# Minibinder design against a GYD domain-containing protein

The target was a GYD domain-containing protein from Rhodospirillaceae.

Target sequence: MSKYVFIAKYSIDAIKGMISSPQDRKDAIGKLLSAAGMSMTDCFFSPSSARVVLIAEGPAKARDALVMMIMASGSFDLDSEVIDIVDSDEFIDCMKQAGQLVSAYKAAGQ

Starting minibinder: SLSKEELKEKEEEEEAKGLLKAFFEAMGIDDPEKEKEAAKIFLRMMRFLEEKGFDNVSKKELEEEYFKIKQEVEEEAQ

All structures and binding outcomes here came from computer prediction, and none was measured experimentally.

## Candidate 1: Phe23→Leu + Phe42→Ala

The starting design served as the template, the best design so far. In its first helix, Phe23 packed against target Leu32, Met69, Ile70, Ser73 and Phe76; in its second, Phe42 covered target Ala65, Met68 and Met69.

Predicted binding was much weaker, with no reliable placement of the binder. Leucine retains considerable hydrophobic bulk, whereas alanine would leave most of a ring's space empty, making position 42 the likelier source of the loss.

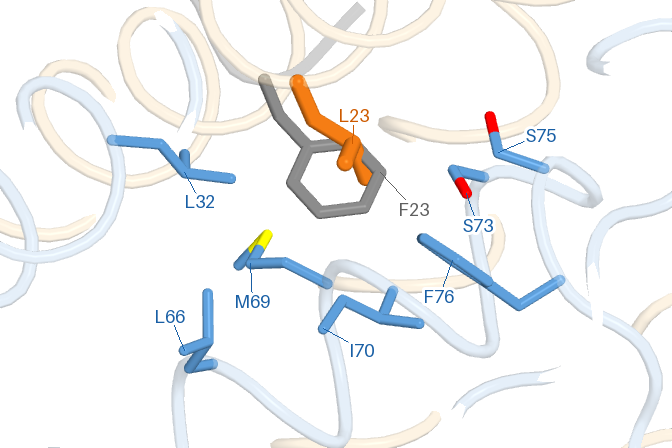
Binder Phe23→Leu beside target Leu32, Met69, Ile70 and Phe76, with the old side chain gray, the new one orange and target residues blue. Throughout, dashed lines are the polar contacts of just the one model drawn; only those that persist from model to model count as bonds in the text.

## Candidate 2: Ala22→His + Met46→Lys

Binder Ala22, in the first helix, only grazed target Leu32. Binder Met46, in the second, lay against target Ala65 and Met68.

The modelled interaction got much weaker, and its geometry became uncertain. Lysine resembles methionine in length, but its charge may have been costly on this nonpolar patch. The larger histidine could also have contributed.

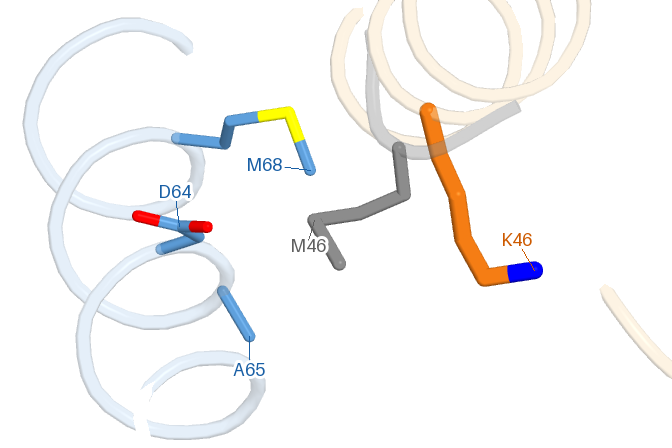
Binder Met46→Lys near target Asp64, Ala65 and Met68.

## Candidate 3: Phe23→Lys + Met27→Leu

Both positions lay in the binder's first helix, Phe23 among target Leu32, Met69, Ile70, Ser73 and Phe76, and Met27 against target Ile29 and Phe76.

This candidate was predicted to bind far more weakly and had no trustworthy pose. Leucine preserved methionine's nonpolar character, so the more plausible cause was lysine, whose charge would have to shed water to enter a largely hydrophobic pocket.

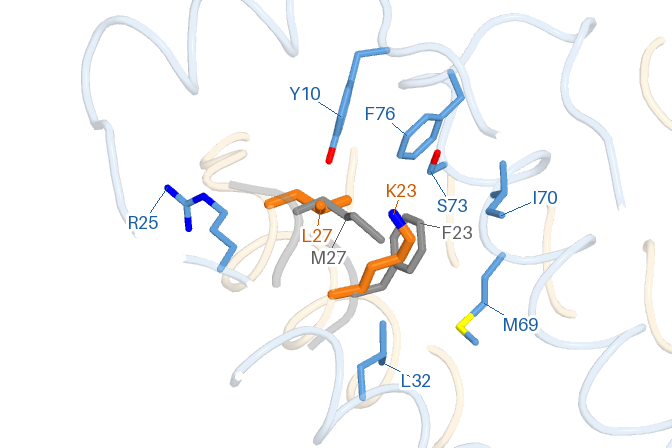
Binder Phe23→Lys + Met27→Leu, overlaid on the template's pose, near target Tyr10, Leu32, Met69 and Phe76.

## Candidate 4: Leu20→Phe + Ala38→Ile

Leu20, in the binder's first helix, touched target Met69. Ala38, in its second, sat against target Ser73.

The pair was expected to hurt badly, and no dependable complex emerged. Both replacements added bulk beside the same target helix and may have prevented a close approach. Extra hydrophobic surface helps only where there is room for it.

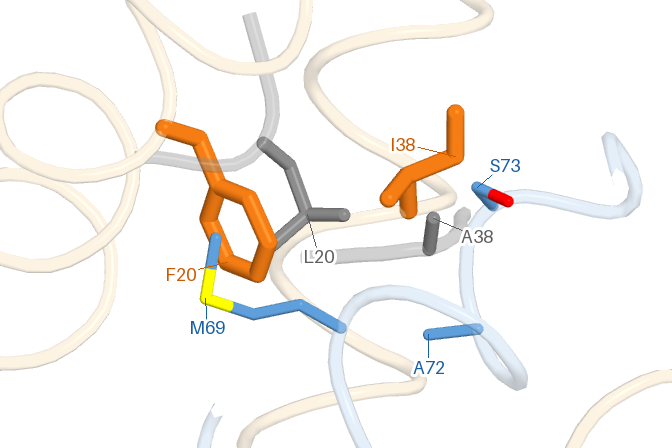
Binder Leu20→Phe + Ala38→Ile near target Met69, Ala72 and Ser73.

## Candidate 5: Phe24→Tyr + Ala38→Val

Binder Phe24 and Ala38 met target Ser73 from the first and second helices, respectively.

Predicted binding was weaker, and the binder's position was unresolved. Valine's branch may have crowded the serine, and it suits a helix less well than alanine does. Tyrosine's added hydroxyl could equally have lacked space or a partner.

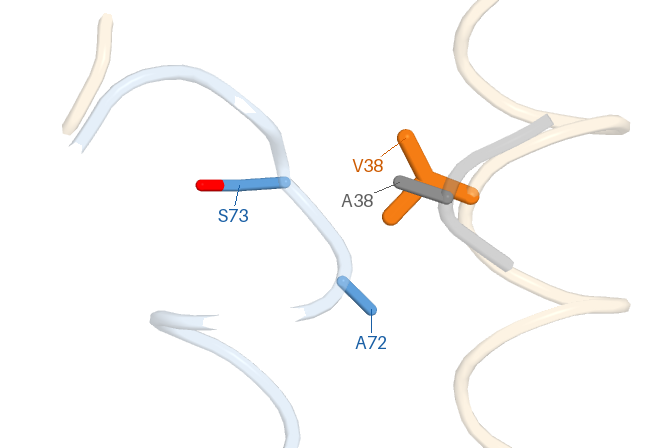
Binder Ala38→Val beside target Ala72 and Ser73.

## Candidate 6: Phe23→Arg + Glu63→Gln

Binder Phe23 occupied the pocket between target Leu32, Met69 and Phe76. Glu63, in the binder's third helix, brushed target Met71 and Leu78.

The modelled interaction got far weaker, with no clear docking arrangement. As with lysine, a positive charge in the pocket was the likely problem, although the milder glutamine replacement was not tested separately.

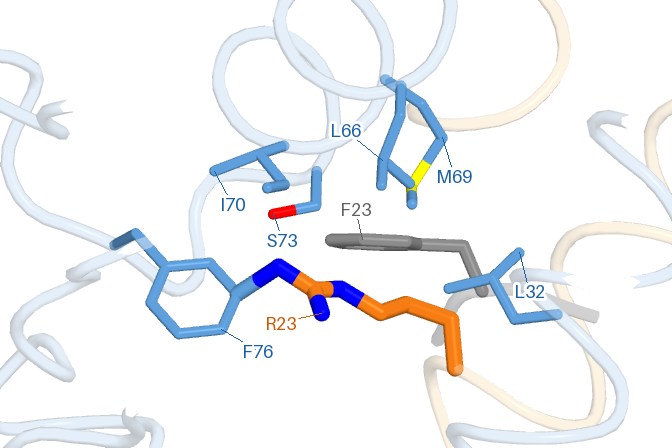
Binder Phe23→Arg among target Leu32, Leu66, Met69, Ile70 and Phe76.

## Candidate 7: Phe24→Gln + Asp55→Asn + Leu62→Val

Binder Phe24 rested on target Ser73, while Asp55, in a binder loop, made marginal contact with target Arg63. Leu62, in the binder's third helix, packed against target Met68 and Met71.

Together these were expected to hurt greatly, and the pose was unreliable. Valine may have fallen short of the methionines, glutamine gave up an aromatic surface, and asparagine removed a charge near the arginine. Their effects could not be separated.

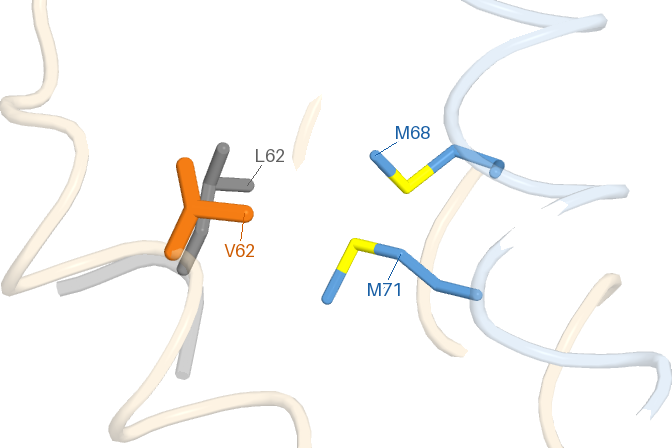
Binder Leu62→Val beside target Met68 and Met71.

## Candidate 8: Ala26→Gly + Phe42→Asn

Ala26, late in the binder's first helix, nestled against target Ala28, Ile29 and Leu32. Binder Phe42 covered target Ala65, Met68 and Met69.

Predicted binding fell sharply, leaving no credible pose. This second loss involving Phe42 suggested that the methionines needed a large nonpolar partner. Glycine, however, also removed a packing methyl group and may have loosened the helix.

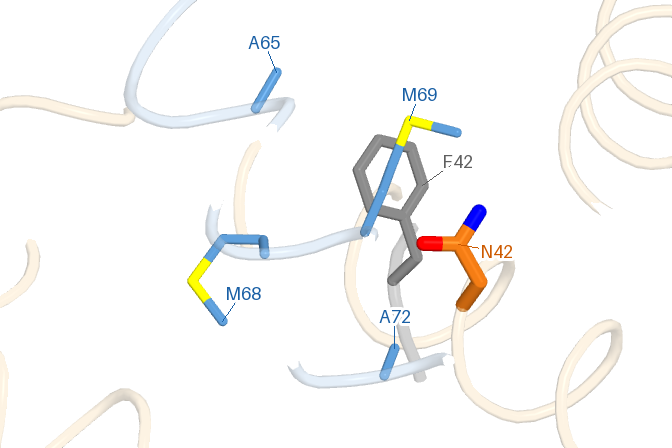
Binder Phe42→Asn near target Ala65, Met68, Met69 and Ala72.

## Candidate 9: Leu19→Val + Phe67→Glu

Leu19, in the binder's first helix, lightly touched target Leu32 and Met69. Phe67, in its third, packed on target Leu78.

The candidate was predicted to bind much more weakly and could not be placed with confidence. Glutamate probably made a poor cover for the target's leucine, while valine shortened the reach of position 19.

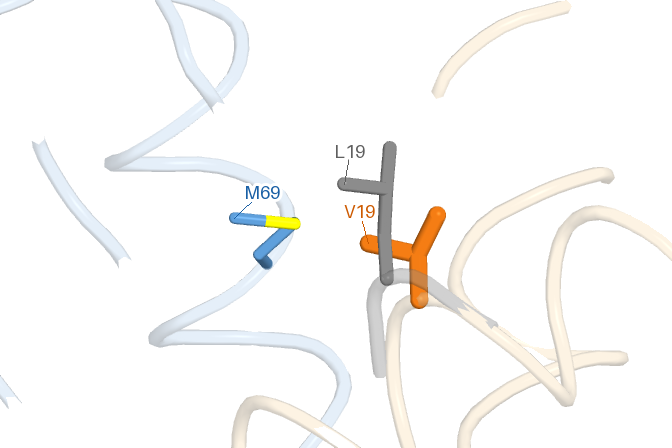
Binder Leu19→Val near target Met69.

## Candidate 10: Leu20→Lys + Ile29→Tyr

Binder Leu20 contacted target Met69. The binder's Ile29, in the loop after its first helix, leaned on target Ser75.

The modelled interaction became much weaker, without a well-defined complex. Lysine brought charge toward a methionine, and tyrosine may have been too large for the space by the target loop. Either could have been responsible.

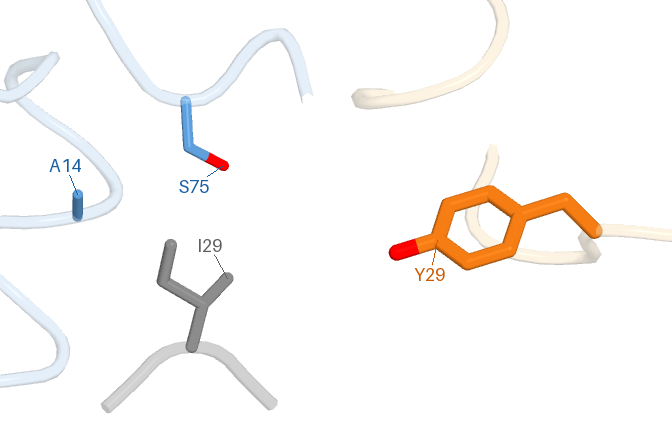
Binder Ile29→Tyr, superimposed on the template's pose, near target Ala14 and Ser75.

## Candidate 11: Leu19→Asp + Lys34→Glu

Binder Leu19 skimmed target Leu32 and Met69. Lys34, in the binder's second helix, hydrogen-bonded to the backbone of target Gly74.

Predicted binding was far weaker, and the pose was in doubt. Glutamate cannot ordinarily donate a hydrogen bond as lysine does, and aspartate put a charge beside nonpolar side chains. Both plausibly contributed.

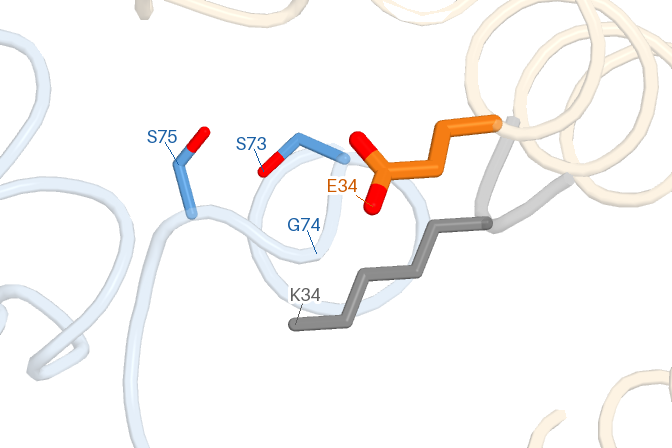
Binder Lys34→Glu near target Ser73, Gly74 and Ser75.

## Candidate 12: Lys34→Arg + Leu49→Phe

In the binder's second helix, Lys34 bonded to the backbone of target Gly74, and Leu49 packed against target Met68.

This candidate was predicted to bind more weakly, so the starting design remained the template. Arg34 kept the backbone bond, added one to target Ser75 and packed on target Ser73 and Gly74. Phe49 still met Met68, and binder Tyr66 gained a hydrogen bond to the backbone of target Met71. These contacts did not explain the decline.

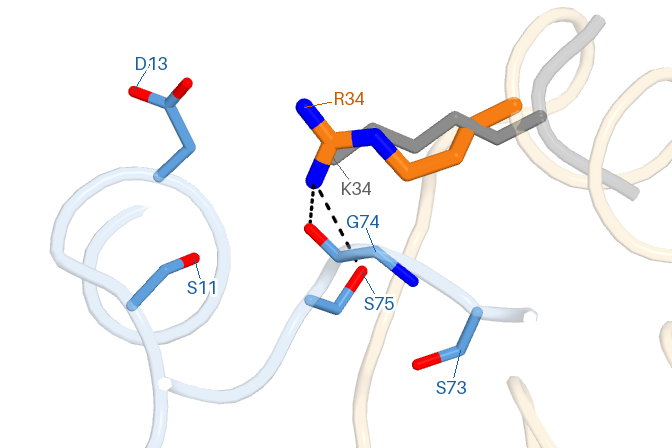
Binder Lys34→Arg near target Ser11, Asp13, Ser73, Gly74 and Ser75.

## Candidate 13: Ala38→Val + Tyr66→Met

Binder Ala38 faced target Ser73. Tyr66, in the binder's third helix, lay across target Met71 and Leu78.

The combination was expected to hurt severely and gave no reliable pose. Every enlargement of Ala38 had accompanied a loss, consistent with tight space there. Trading tyrosine's flat ring for a flexible chain may have added to the cost.

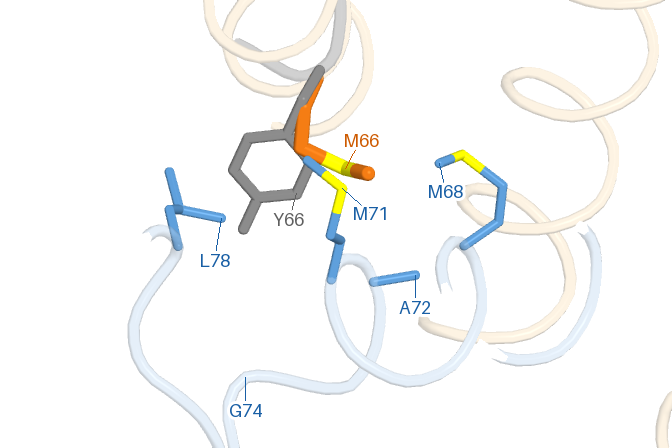
Binder Tyr66→Met near target Met68, Met71 and Leu78.

## Candidate 14: Lys8→Gln + Met27→Leu

In the binder's first helix, Lys8 had no persistent target contact, while Met27 packed against target Ile29 and Phe76.

The modelled interaction got stronger, and both replacements entered the template. Gln8 stayed clear of the target. Leu27 kept the Phe76 contact, lost that with target Ile29 and formed a hydrogen bond through its backbone to target Arg25. The less flexible leucine may have settled more readily, though an indirect effect of Gln8 remained possible. The result also pointed to Lys23 as the liability in candidate 3.

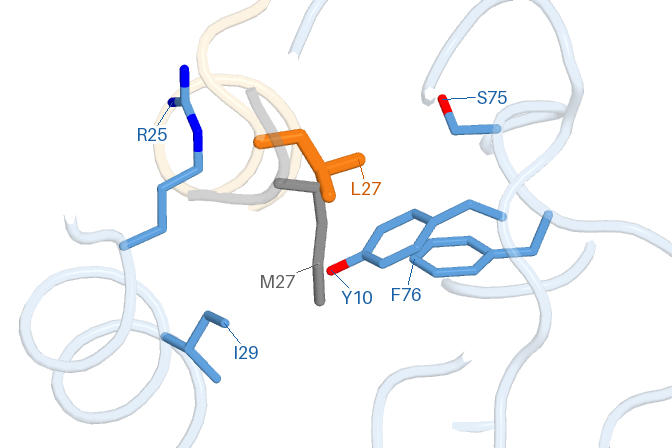
Binder Met27→Leu near target Tyr10, Arg25, Ile29 and Phe76.

## Candidate 15: Phe54→Ser + Glu63→Ile

In the new template, binder loop residue Phe54 packed against target Arg63, Asp64 and Val82. Binder Glu63 rested on target Leu78.

Predicted binding was stronger, and this candidate became the template. Ser54 hydrogen-bonded to target Asp64, and Ile63 packed on Leu78. Binder Leu27 also gained contact with target Tyr10, and binder Leu49 with Asp64. Both replacements plausibly improved the chemical match, offering a hydroxyl to a carboxylate and a hydrocarbon to a leucine, but neither was tested alone.

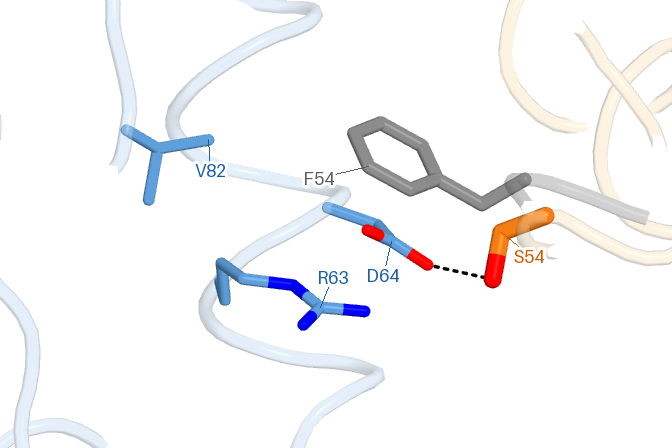
Binder Phe54→Ser near target Arg63, Asp64 and Val82.

## Candidate 16: Gly18→Lys + Leu20→Gly + Phe23→Leu

All three positions lay in the binder's first helix. Gly18 made no lasting target contact, Leu20 touched target Met69, and Phe23 filled the pocket of target Leu32, Met69, Ile70, Ser73 and Phe76.

The candidate was predicted to bind more tightly, and all three replacements were kept. Leu23 retained the ring's partners, Gly20 scarcely reached Met69, and Lys18 made no steady contact. Binder Leu19 now packed on target Ala65 and Met69, and binder Ala22 on target Leu32. Smaller side chains may have let the helix sit closer, with lysine perhaps stabilizing it. Leucine's fit here strengthened the case against Ala42 in candidate 1.

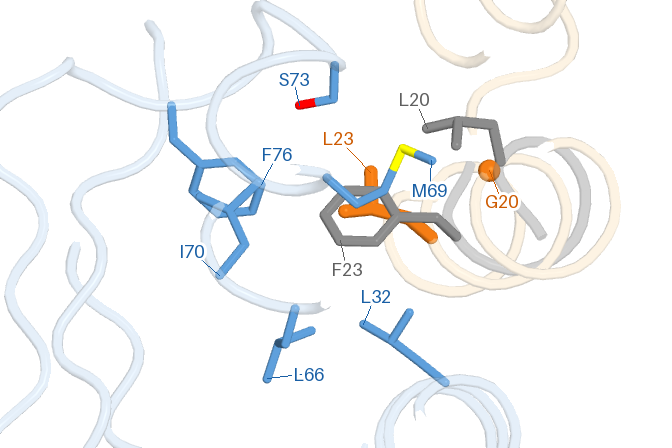
Binder Leu20→Gly + Phe23→Leu near target Leu32, Met69, Ile70 and Phe76.

## The final design and the target's preferences

Candidate 16 was the best overall, with a confidently modelled interface and much stronger predicted binding than the start. It carried Lys8→Gln + Gly18→Lys + Leu20→Gly + Phe23→Leu + Met27→Leu + Phe54→Ser + Glu63→Ile.

Final sequence: SLSKEELQEKEEEEEAKKLGKALFEALGIDDPEKEKEAAKIFLRMMRFLEEKGSDNVSKKELIEEYFKIKQEVEEEAQ

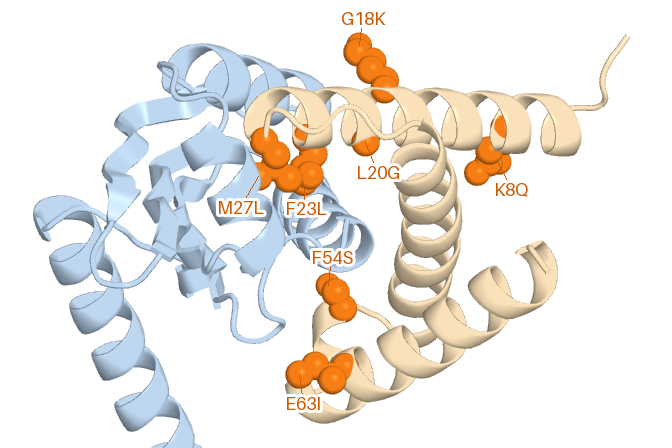
The final complex, with the target pale blue, the binder pale orange and side chains differing from the start shown as orange spheres.

The predictions favored close, nonpolar coverage of the target helix bearing Met68, Met69 and Met71. Binder Phe42, Met45, Met46, Leu49 and Leu62 supplied much of it, with Leu19 reaching Met69 and target Ala35, Ala36 and Ala65. The pocket between target Leu32 and Phe76 accepted leucine or phenylalanine from binder position 23, with Leu27 alongside. Target Leu78 was best served by the hydrophobic surfaces of binder Ile63, Tyr66 and Phe67.

Polar groups were favored at the rim: binder Ser54 by target Asp64, and binder Lys59 forming a salt bridge with target Asp79 and a hydrogen bond to the backbone of target Ser80. Small residues appeared to suit binder positions 20, 22, 26 and 38.

Because replacements always came in groups, the cautions were inferences. The predictions argued against charge at binder positions 19, 20, 23, 46 and 67, against a small or polar residue at 42, and against enlarging Ala38. Extra hydrogen bonds alone did not ensure stronger predicted binding; the favored designs matched each patch in size and polarity.